The starting design was a 67-residue minibinder that laid two helices against a bacterial DUF4259 domain-containing protein.

Starting design: SEEELREFFRREAERRLGSRLEAHLERLRERAERGNAERAARAMRRALRAHAERVEAQVEAQLRKAQ

Target: MGAWRYKALESDDGFDTINYIEDYIEDNYSSSDKFQLDLGKLIQRLQDIGALGKSFDDIDFYYDNTAMALVELFFIFKDDGYLHYGNGNEIQEGLKLRLTEFKGDKLALGFLLRYMQDMINEVPDEDGERESVELWRDSNCFEEWKEHLNMLAKRLEQELK

This is the structural model for those sequences.
Amino acid sequence: MGAWRYKALESDDGFDTINYIEDYIEDNYSSSDKFQLDLGKLIQRLQDIGALGKSFDDIDFYYDNTAMALVELFFIFKDDGYLHYGNGNEIQEGLKLRLTEFKGDKLALGFLLRYMQDMINEVPDEDGERESVELWRDSNCFEEWKEHLNMLAKRLEQELK
Amino acid sequence: SEEELREFFRREAERRLGSRLEAHLERLRERAERGNAERAARAMRRALRAHAERVEAQVEAQLRKAQ
């Protein structure tokens, strides 16, 4: 059993987020030799297809995972200059030269920061403990998960400055 | 017809999202066995509601793309 379970992109739900983003790229940029991604437009697409909530009161385990995965991808690009995830694929390889920038404005960054903060602060849902928190508390990786969330939130705060 | 397209896109969305729902419900069943069954039941109802909403959101997105 692998020991990396604290990252969103390394879960089955993280692969869904990747697939949705790949679909978005195909829908909007399939004929483009080079293009840029915008975090705000990705957030809107994910909300439009029900993968991410439209308000912070609409708490769902998959929304939490989607938000984490999107933040992880944003910083992967910022760190390495290209997107990489999973074991790689032909779509991923084709993107290395085509995707030239991954931007995020203050509204988009702030929206995702709030998701990270709500998980860190364990903001409950209407029926009790937030499901993402409950699941990770039961794992042997809860401390690593919280440390990862804190790191993502800190990096988002730095981008907002 | 638009209604036939909606039904087609609904079947497609259910097919794509169904395994995700099943995995989520299985996790909740496991929690019910170890603890608070009432809370797990409420979470299962929320999961089913969220699944239905997600299916409909994806149907509407596909209809906009087709038109």
């Amino acid at each position: 059993m692998g020991a990396w379970r604290y990252k969103a992109l390394e879960s089955d739900d993280g692969f869904d987020t990747i697939n949705y983003i790949e679909d978005y790229i195909e829908d909007n940029y399939s004929s483009s030799d080079k293009f840029q991604l915008d975090l705000g437009k990705l957030i809107q697409r994910l909300q439009d297809i029900g993968a991410l909530g439209k308000s912070f009161d609409d708490i769902d385990f998959y929304y939490d995972n989607t938000a984490m995965a999107l933040v992880e991808l944003f910083f992967i690009f910022k760190d390495d200059g290209y997107l990489h995830y999973g074991n790689g694929n032909e779509i991923q390889e084709g993107l290395k030269l085509r995707l030239t920038e991954f931007k995020g404005d203050k509204l988009a960054l702030g929206f995702l920061l709030r998701y990270m903060q709500d998980m860190i602060n364990e903001v409950p849902d209407e029926d009790g403990e937030r499901e993402s928190v409950e699941l990770w508390r039961d794992s042997n990786c809860f401390e690593e998960w919280k440390e990862h969330l804190n790191m993502l939130a800190k990096r988002l705060e730095q981008e907002l400055k | 017809s638009e209604e036939e397209l909606r039904e087609f896109f609904r079947r497609e969305a259910e097919r794509r999202l169904g395994s995700r729902l099943e995995a989520h419900l299985e996790r909740l069943r496991e929690r019910a066995e170890r603890g608070n069954a009432e809370r797990a039941a409420r979470a299962m109802r929320r999961a089913l509601r969220a699944h239905a909403e997600r299916v409909e959101a994806q149907v509407e997105a596909q209809l906009r793309k087709a038109q």

Every structure and outcome described here reflects a computed view of the interface, and none was measured in a laboratory.

The binder faced a largely acidic surface. From its first helix, Arg20 formed salt bridges with target Asp13 and Asp16, His24 lay against Tyr62 and hydrogen-bonded to Glu131, and Arg31 and Arg34 paired with Glu134 and Asp138, respectively. From its second helix, Arg39 paired with target Glu134, Arg42 with Asp127, Arg46 with Asp125 and Asp127, and Arg54 with Asp60. Farther along, binder Ala57 and Gln58 rested on target Ile49, and binder Lys65 reached target Asp27.

The first design combined Arg31→Val and Arg42→Val, and the predicted effect on binding was negative. The arginines had formed salt bridges with target Glu134 and Asp127, which a short, uncharged valine cannot do, and the variant could not be placed on the target with confidence. Lost charge pairing was a likely cause, although the two replacements were not separated.

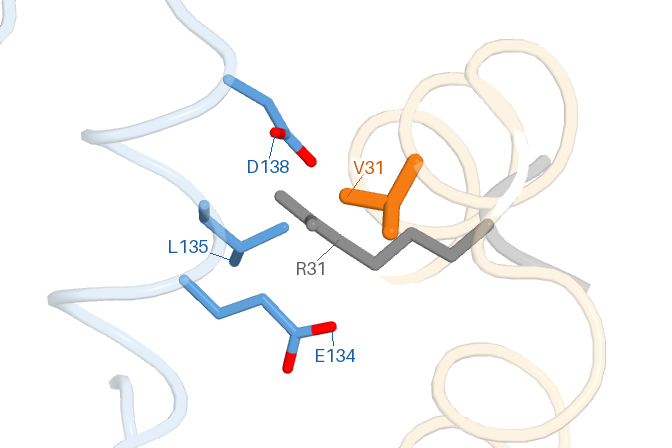
Arg31→Val beside target Glu134, Leu135 and Asp138, with the old side chain in gray, the new one in orange and the target's residues in blue. Each close-up shows one of several predicted models, with close polar atoms joined by dashes; only those that persist from model to model count as bonds in the text.

Modeling suggested that, upon Arg39→Phe and Arg46→Met, the starting design lost much of its affinity for the target. Hydrophobic side chains now stood where arginines had paired with target Glu134, Asp125 and Asp127, and no reliable binding mode emerged. Bulk was apparently a poor substitute for charge opposite these carboxylates.

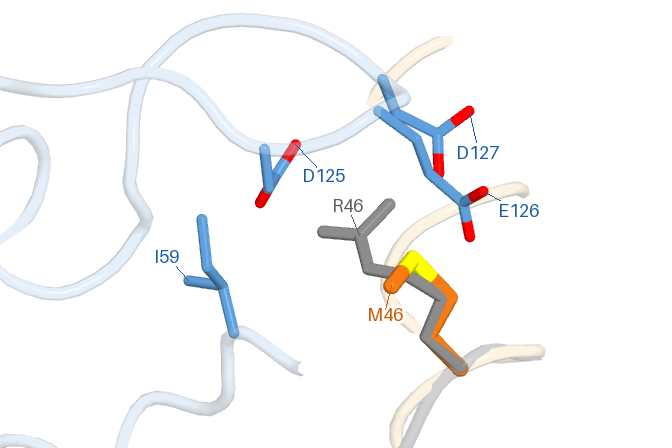
Arg46→Met, overlaid on the earlier design's pose, near target Ile59, Asp125, Glu126 and Asp127.

In the Arg42→Lys variant, interaction with the target was predicted to be essentially unaffected. Lysine still lay against target Asp127, although the salt bridge was gone. That particular bridge therefore seemed dispensable, at least while a positive side chain remained nearby. With nothing gained, the starting design was kept.

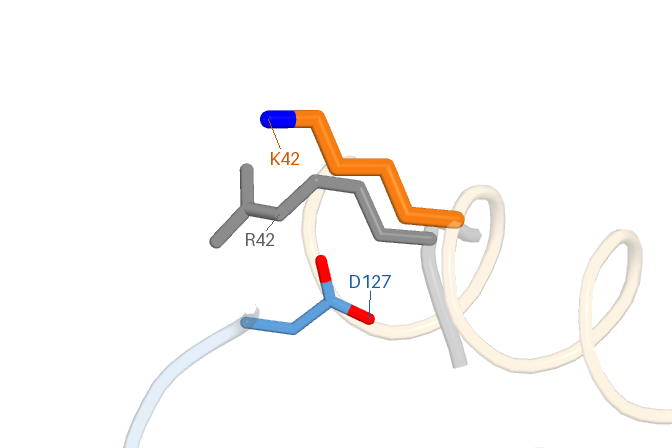
Arg42→Lys beside target Asp127.

With Arg31→Lys, Arg39→Ala and Arg54→Lys installed, the design was expected to be an inferior binder. Alanine removed the group with which Arg39 had bridged to target Glu134. The lysines kept their charge but lacked the broad guanidinium that had served Arg31 at target Glu134, and Arg54 at target Asp60 and the Gly50 backbone. The modeled complex was uncertain, and any of these changes could have contributed.

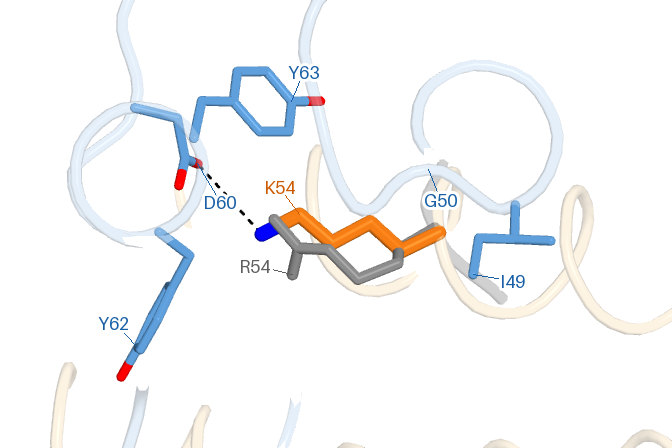
Arg54→Lys among target Ile49, Gly50, Asp60, Tyr62 and Tyr63.

The computed effect of Leu28→Arg and Lys65→Ala on binding was strongly negative. Binder Leu28 had only grazed target Glu131, whereas Lys65 had formed a salt bridge with target Asp27. An arginine near Glu131 might in principle have supplied a new ion pair, but there was no dependable structure to show one. Losing the lysine, accommodating the arginine, or both may have been costly.

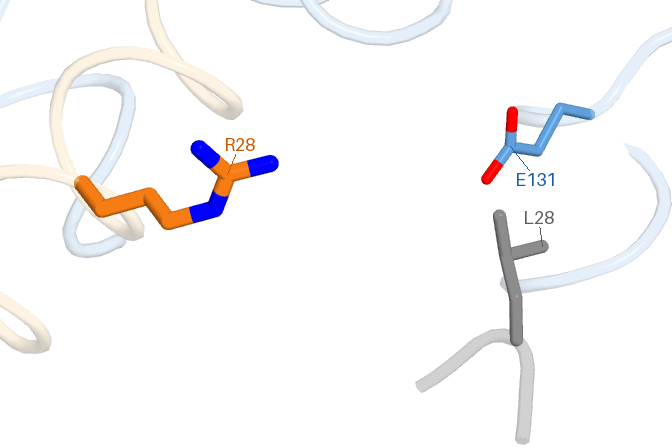
Leu28→Arg, overlaid on the earlier design's pose, near target Glu131.

Upon Ala57→Val and Lys65→Tyr, the binder was predicted to lose affinity. Valine put a branched side chain where alanine had rested on target Ile49, and tyrosine removed the charge that had faced target Asp27. The binder's position became uncertain. A further setback involving Lys65 suggested that its salt bridge was useful, without isolating its contribution.

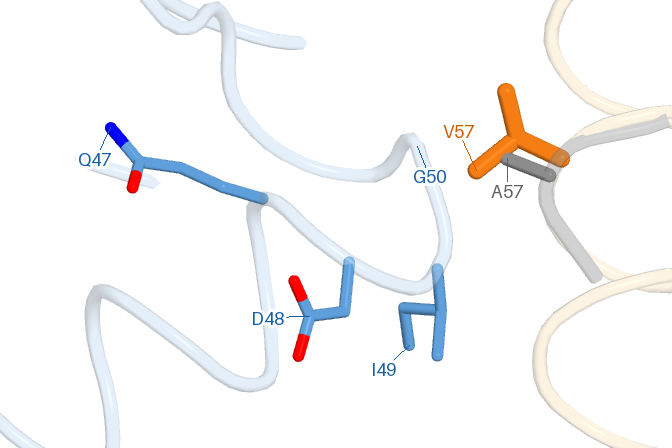
Ala57→Val beside target Gln47, Asp48, Ile49 and Gly50.

In the design carrying Leu17→Ala, Arg34→Glu and Lys65→Arg, the modeled interaction was disfavored. Binder Leu17 had made only slight contact with target Tyr20, and arginine preserved the charge opposite target Asp27. Glutamate, however, put an acid where Arg34 had paired with target Asp138. Repulsion there was a plausible explanation, though no trustworthy arrangement of the complex was available to support it.

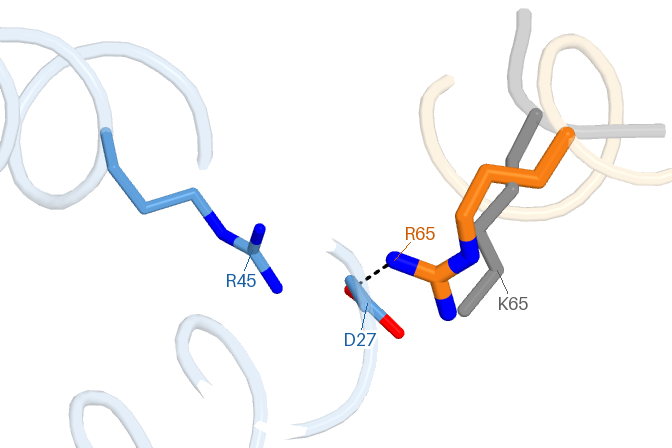
Lys65→Arg near target Asp27 and Arg45.

With Arg54→Glu alone installed, the design was predicted to be a far inferior binder. The arginine had lain against target Gly50, donated a hydrogen bond to its backbone and formed a salt bridge with Asp60. Glutamate cannot donate that bond and would be expected to repel the aspartate, which probably explained why no convincing binding mode remained. The starting design was still the best design so far.

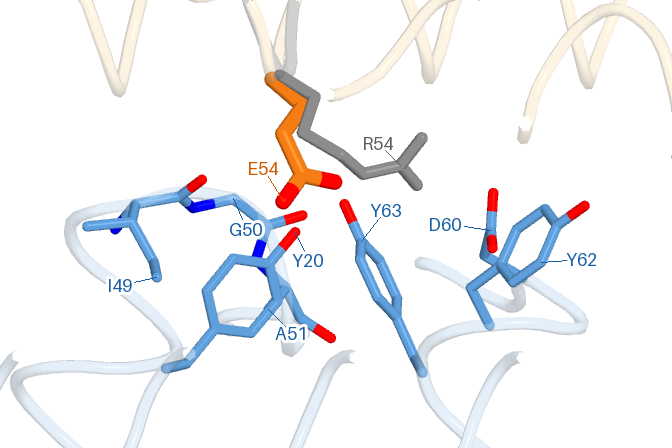
Arg54→Glu, overlaid on the earlier design's pose, with target residues including Ile49, Gly50, Asp60 and Tyr63.

The predicted effect of Ala23→Ser, Met44→Ile and Ala61→Phe on binding was positive. Binder positions 23 and 44 had no consistent contact with the target before or after. At position 61, alanine had scarcely reached target Ile49, whereas phenylalanine packed against Arg45, Asp48 and Ile49. A ring covering the nonpolar parts of these residues was the most visible explanation, although the other replacements may have acted through the binder's fold. All three were carried forward.

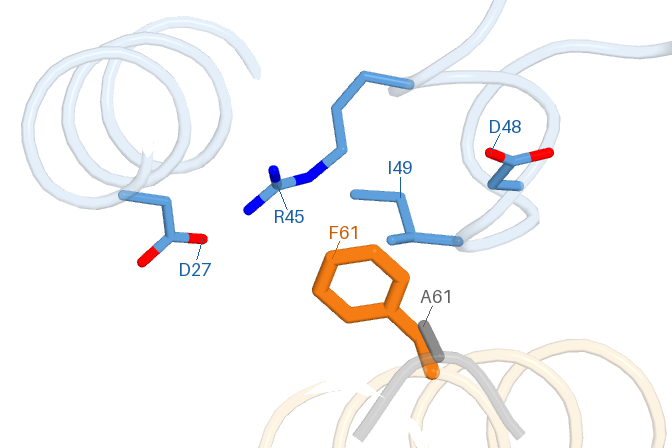
Ala61→Phe near target Asp27, Arg45, Asp48 and Ile49.

Modeling suggested that, upon Arg34→Lys and Gln58→Tyr, this new design lost a great deal of affinity. The shorter lysine did not maintain the salt bridge to target Asp138. Binder Gln58 had hydrogen-bonded to target Tyr20 and the backbone of Ile49, whereas tyrosine merely brushed Ile49. The reach and geometry of the original side chains seemed to matter at one or both sites.

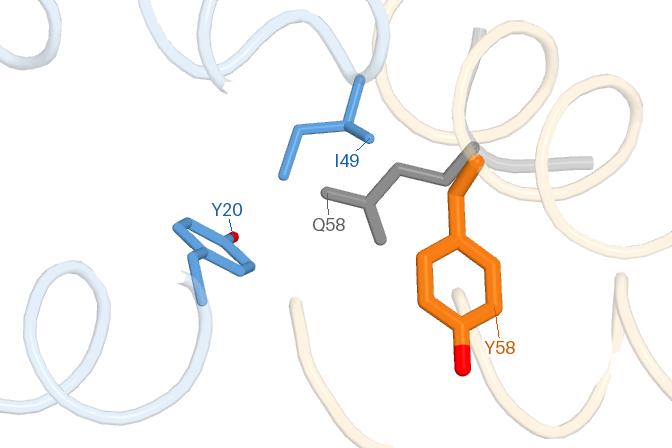
Gln58→Tyr beside target Tyr20 and Ile49.

In the variant with Leu17→Ala, His24→Tyr and Ala50→Thr, interaction was computed to be strongly disfavored. The new tyrosine kept the hydrogen bond to target Glu131 and lay against target Phe61, Tyr62 and Leu135, while threonine made firmer contact with target Asp60. Meanwhile, position 17 lost its light touch on target Tyr20, and binder Gln58 lost its hydrogen bond to the Ile49 backbone. These mixed changes did not readily explain so large a decline.

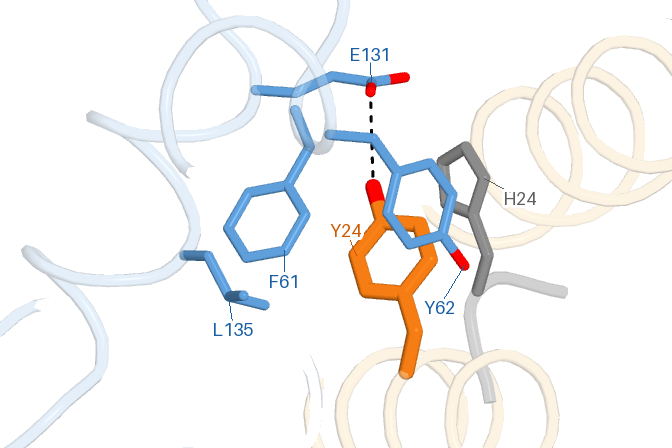
His24→Tyr among target Phe61, Tyr62, Glu131 and Leu135.

With Arg46→Tyr and Ala57→Tyr installed, the design was expected to bind far more weakly than the best design so far. One ring replaced the cation paired with target Asp125 and Asp127, and the other replaced a methyl group lying close to target Asp48, Ile49 and Gly50. The complex could not be modeled confidently, so lost charge and crowding both remained possible causes.

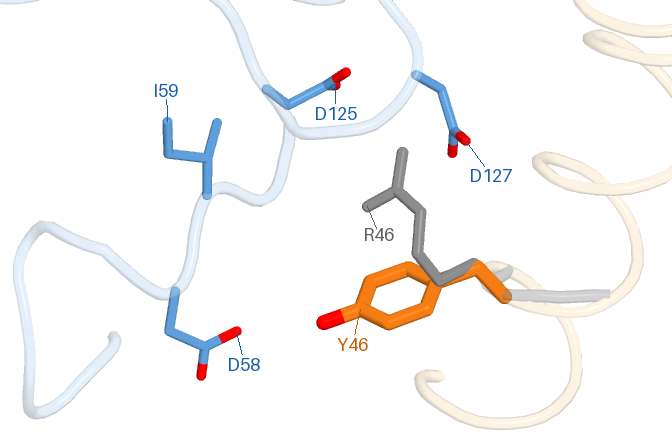
Arg46→Tyr, overlaid on the earlier design's pose, near target Asp58, Ile59, Asp125 and Asp127.

The effect of Arg46→Ala on predicted binding was negative. The salt bridges to target Asp125 and Asp127 disappeared, and alanine made no lasting contact in their place. Because this replacement stood alone, it gave direct support to the idea that this acidic loop favored a long, positive side chain, consistent with the methionine and tyrosine designs.

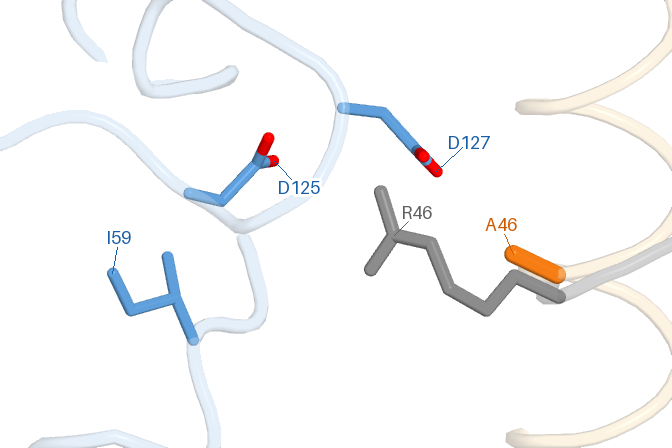
Arg46→Ala near target Ile59, Asp125 and Asp127.

Upon Leu17→Met, Leu21→Phe and Phe61→Tyr, the binder's modeled affinity fell sharply. Positions 17 and 21 remained in only marginal contact with target Tyr20 and Tyr62. The new tyrosine hydrogen-bonded to target Arg45 and stayed against Arg45 and Ile49, but no longer packed against Asp48. Binder Gln58 again lost its bond to the Ile49 backbone, although binder Lys65 was relieved of a close approach to the like charge of target Arg45. A local shift of the second helix may have outweighed these gains.

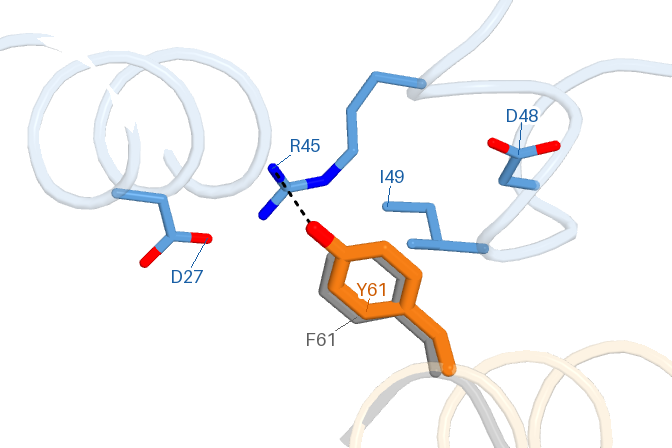
Binder Phe61→Tyr near target Asp27, Arg45, Asp48 and Ile49.

In the design with Ala43→Val and Ala57→Leu, interaction with the target was predicted to be favored. Valine packed against target Asp127, which alanine had hardly reached. Leucine still only skimmed target Asp48, Ile49 and Gly50, but extended to Gln47. A modest filling of space at one or both sites probably helped, and it cost no charged side chain. Both replacements joined the best design so far.

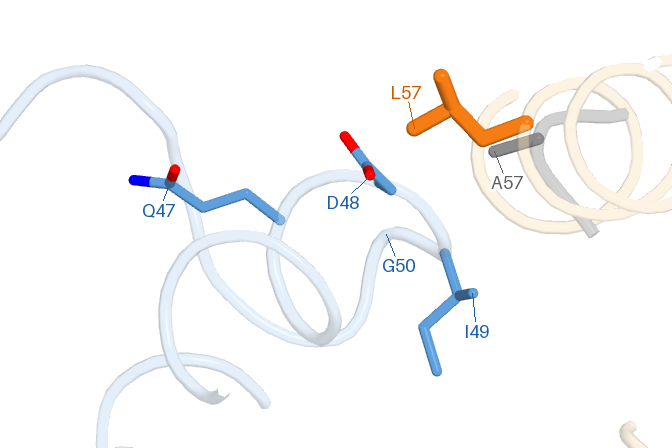
Ala57→Leu beside target Gln47, Asp48, Ile49 and Gly50.

With Ala50→Lys installed on that background, the design was predicted to be a superior binder. Alanine had made only glancing contact with target Asp60. Lysine lay along that residue, formed a salt bridge with target Asp58 and hydrogen-bonded to target Tyr63. Its length and terminal charge, both absent from the threonine tried earlier, appeared well suited to this acidic loop. The replacement was kept.

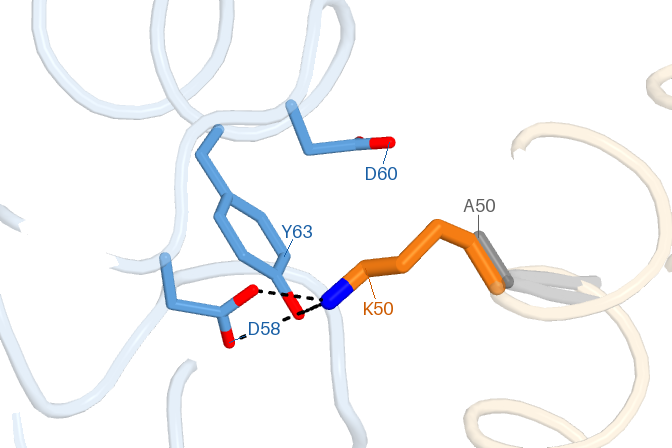
Ala50→Lys among target Asp58, Asp60 and Tyr63.

The computed effect of His24→Lys and Arg31→Leu on binding was strongly negative. Lysine stayed against target Tyr62 and exchanged the hydrogen bond to Glu131 for a salt bridge, while leucine gave up the bridge to target Glu134 and nearly all contact with it. Elsewhere, binder Arg27 gained contact with target Leu135, and Arg46 a hydrogen bond to the backbone of target Ile59. The loss of Arg31 was a likely cause, in keeping with the earlier designs that replaced it, but a cost of losing the histidine could not be excluded.

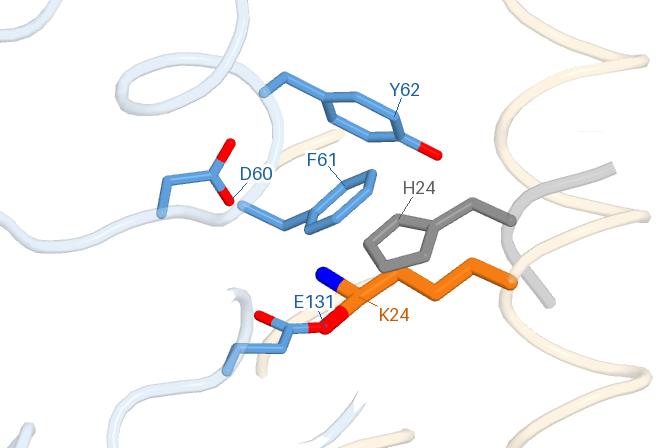
His24→Lys among target Asp60, Phe61, Tyr62 and Glu131.

The best design overall carried Ala23→Ser, Ala43→Val, Met44→Ile, Ala50→Lys, Ala57→Leu and Ala61→Phe. It was predicted to bind far better than the starting design, and its interface was modeled with confidence.

Final design: SEEELREFFRREAERRLGSRLESHLERLRERAERGNAERAARVIRRALRKHAERVELQVEFQLRKAQ

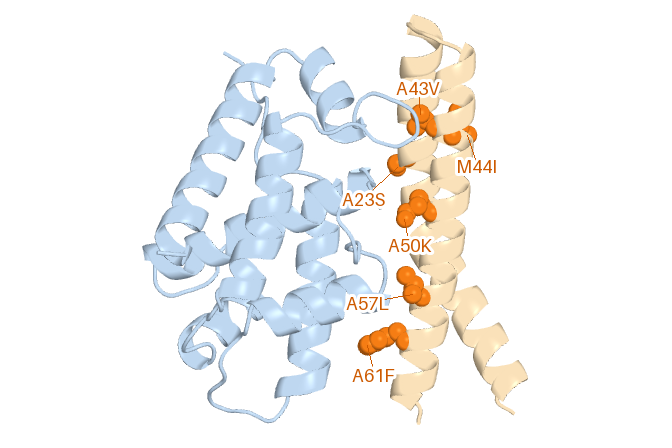
The whole final complex, with the target in pale blue, the binder in pale orange and the side chains that differ from the start as orange spheres.

Taken together, the predictions favored long, positive side chains opposite the target's acidic residues. Single replacements made the clearest case for binder Arg46 at target Asp125 and Asp127, Lys50 at target Asp58 and Tyr63, and Arg54 at target Asp60 and Gly50. Combined replacements gave weaker evidence for keeping Arg31 and Arg39 at target Glu134, Arg34 at target Asp138 and Lys65 at target Asp27. Binder Arg20, paired with target Asp13 and Asp16, and Arg49, paired with target Glu126 in the final complex, were never varied.

Around those charges, the favored designs had phenylalanine at binder position 61 against target Arg45 and Ile49, and medium-sized aliphatic residues at positions 43 and 57. They also preserved the hydrogen bonds from His24 to target Glu131 and from Gln58 to the backbone of target Ile49. The predictions argued against neutralizing or reversing the interfacial charges, and against assuming that lysine could stand in for arginine, an exchange seen to be tolerated only at position 42. Every design that introduced tyrosine also fared worse, though always alongside other replacements. Added contacts were favored when they left the existing salt bridges and backbone hydrogen bonds in place.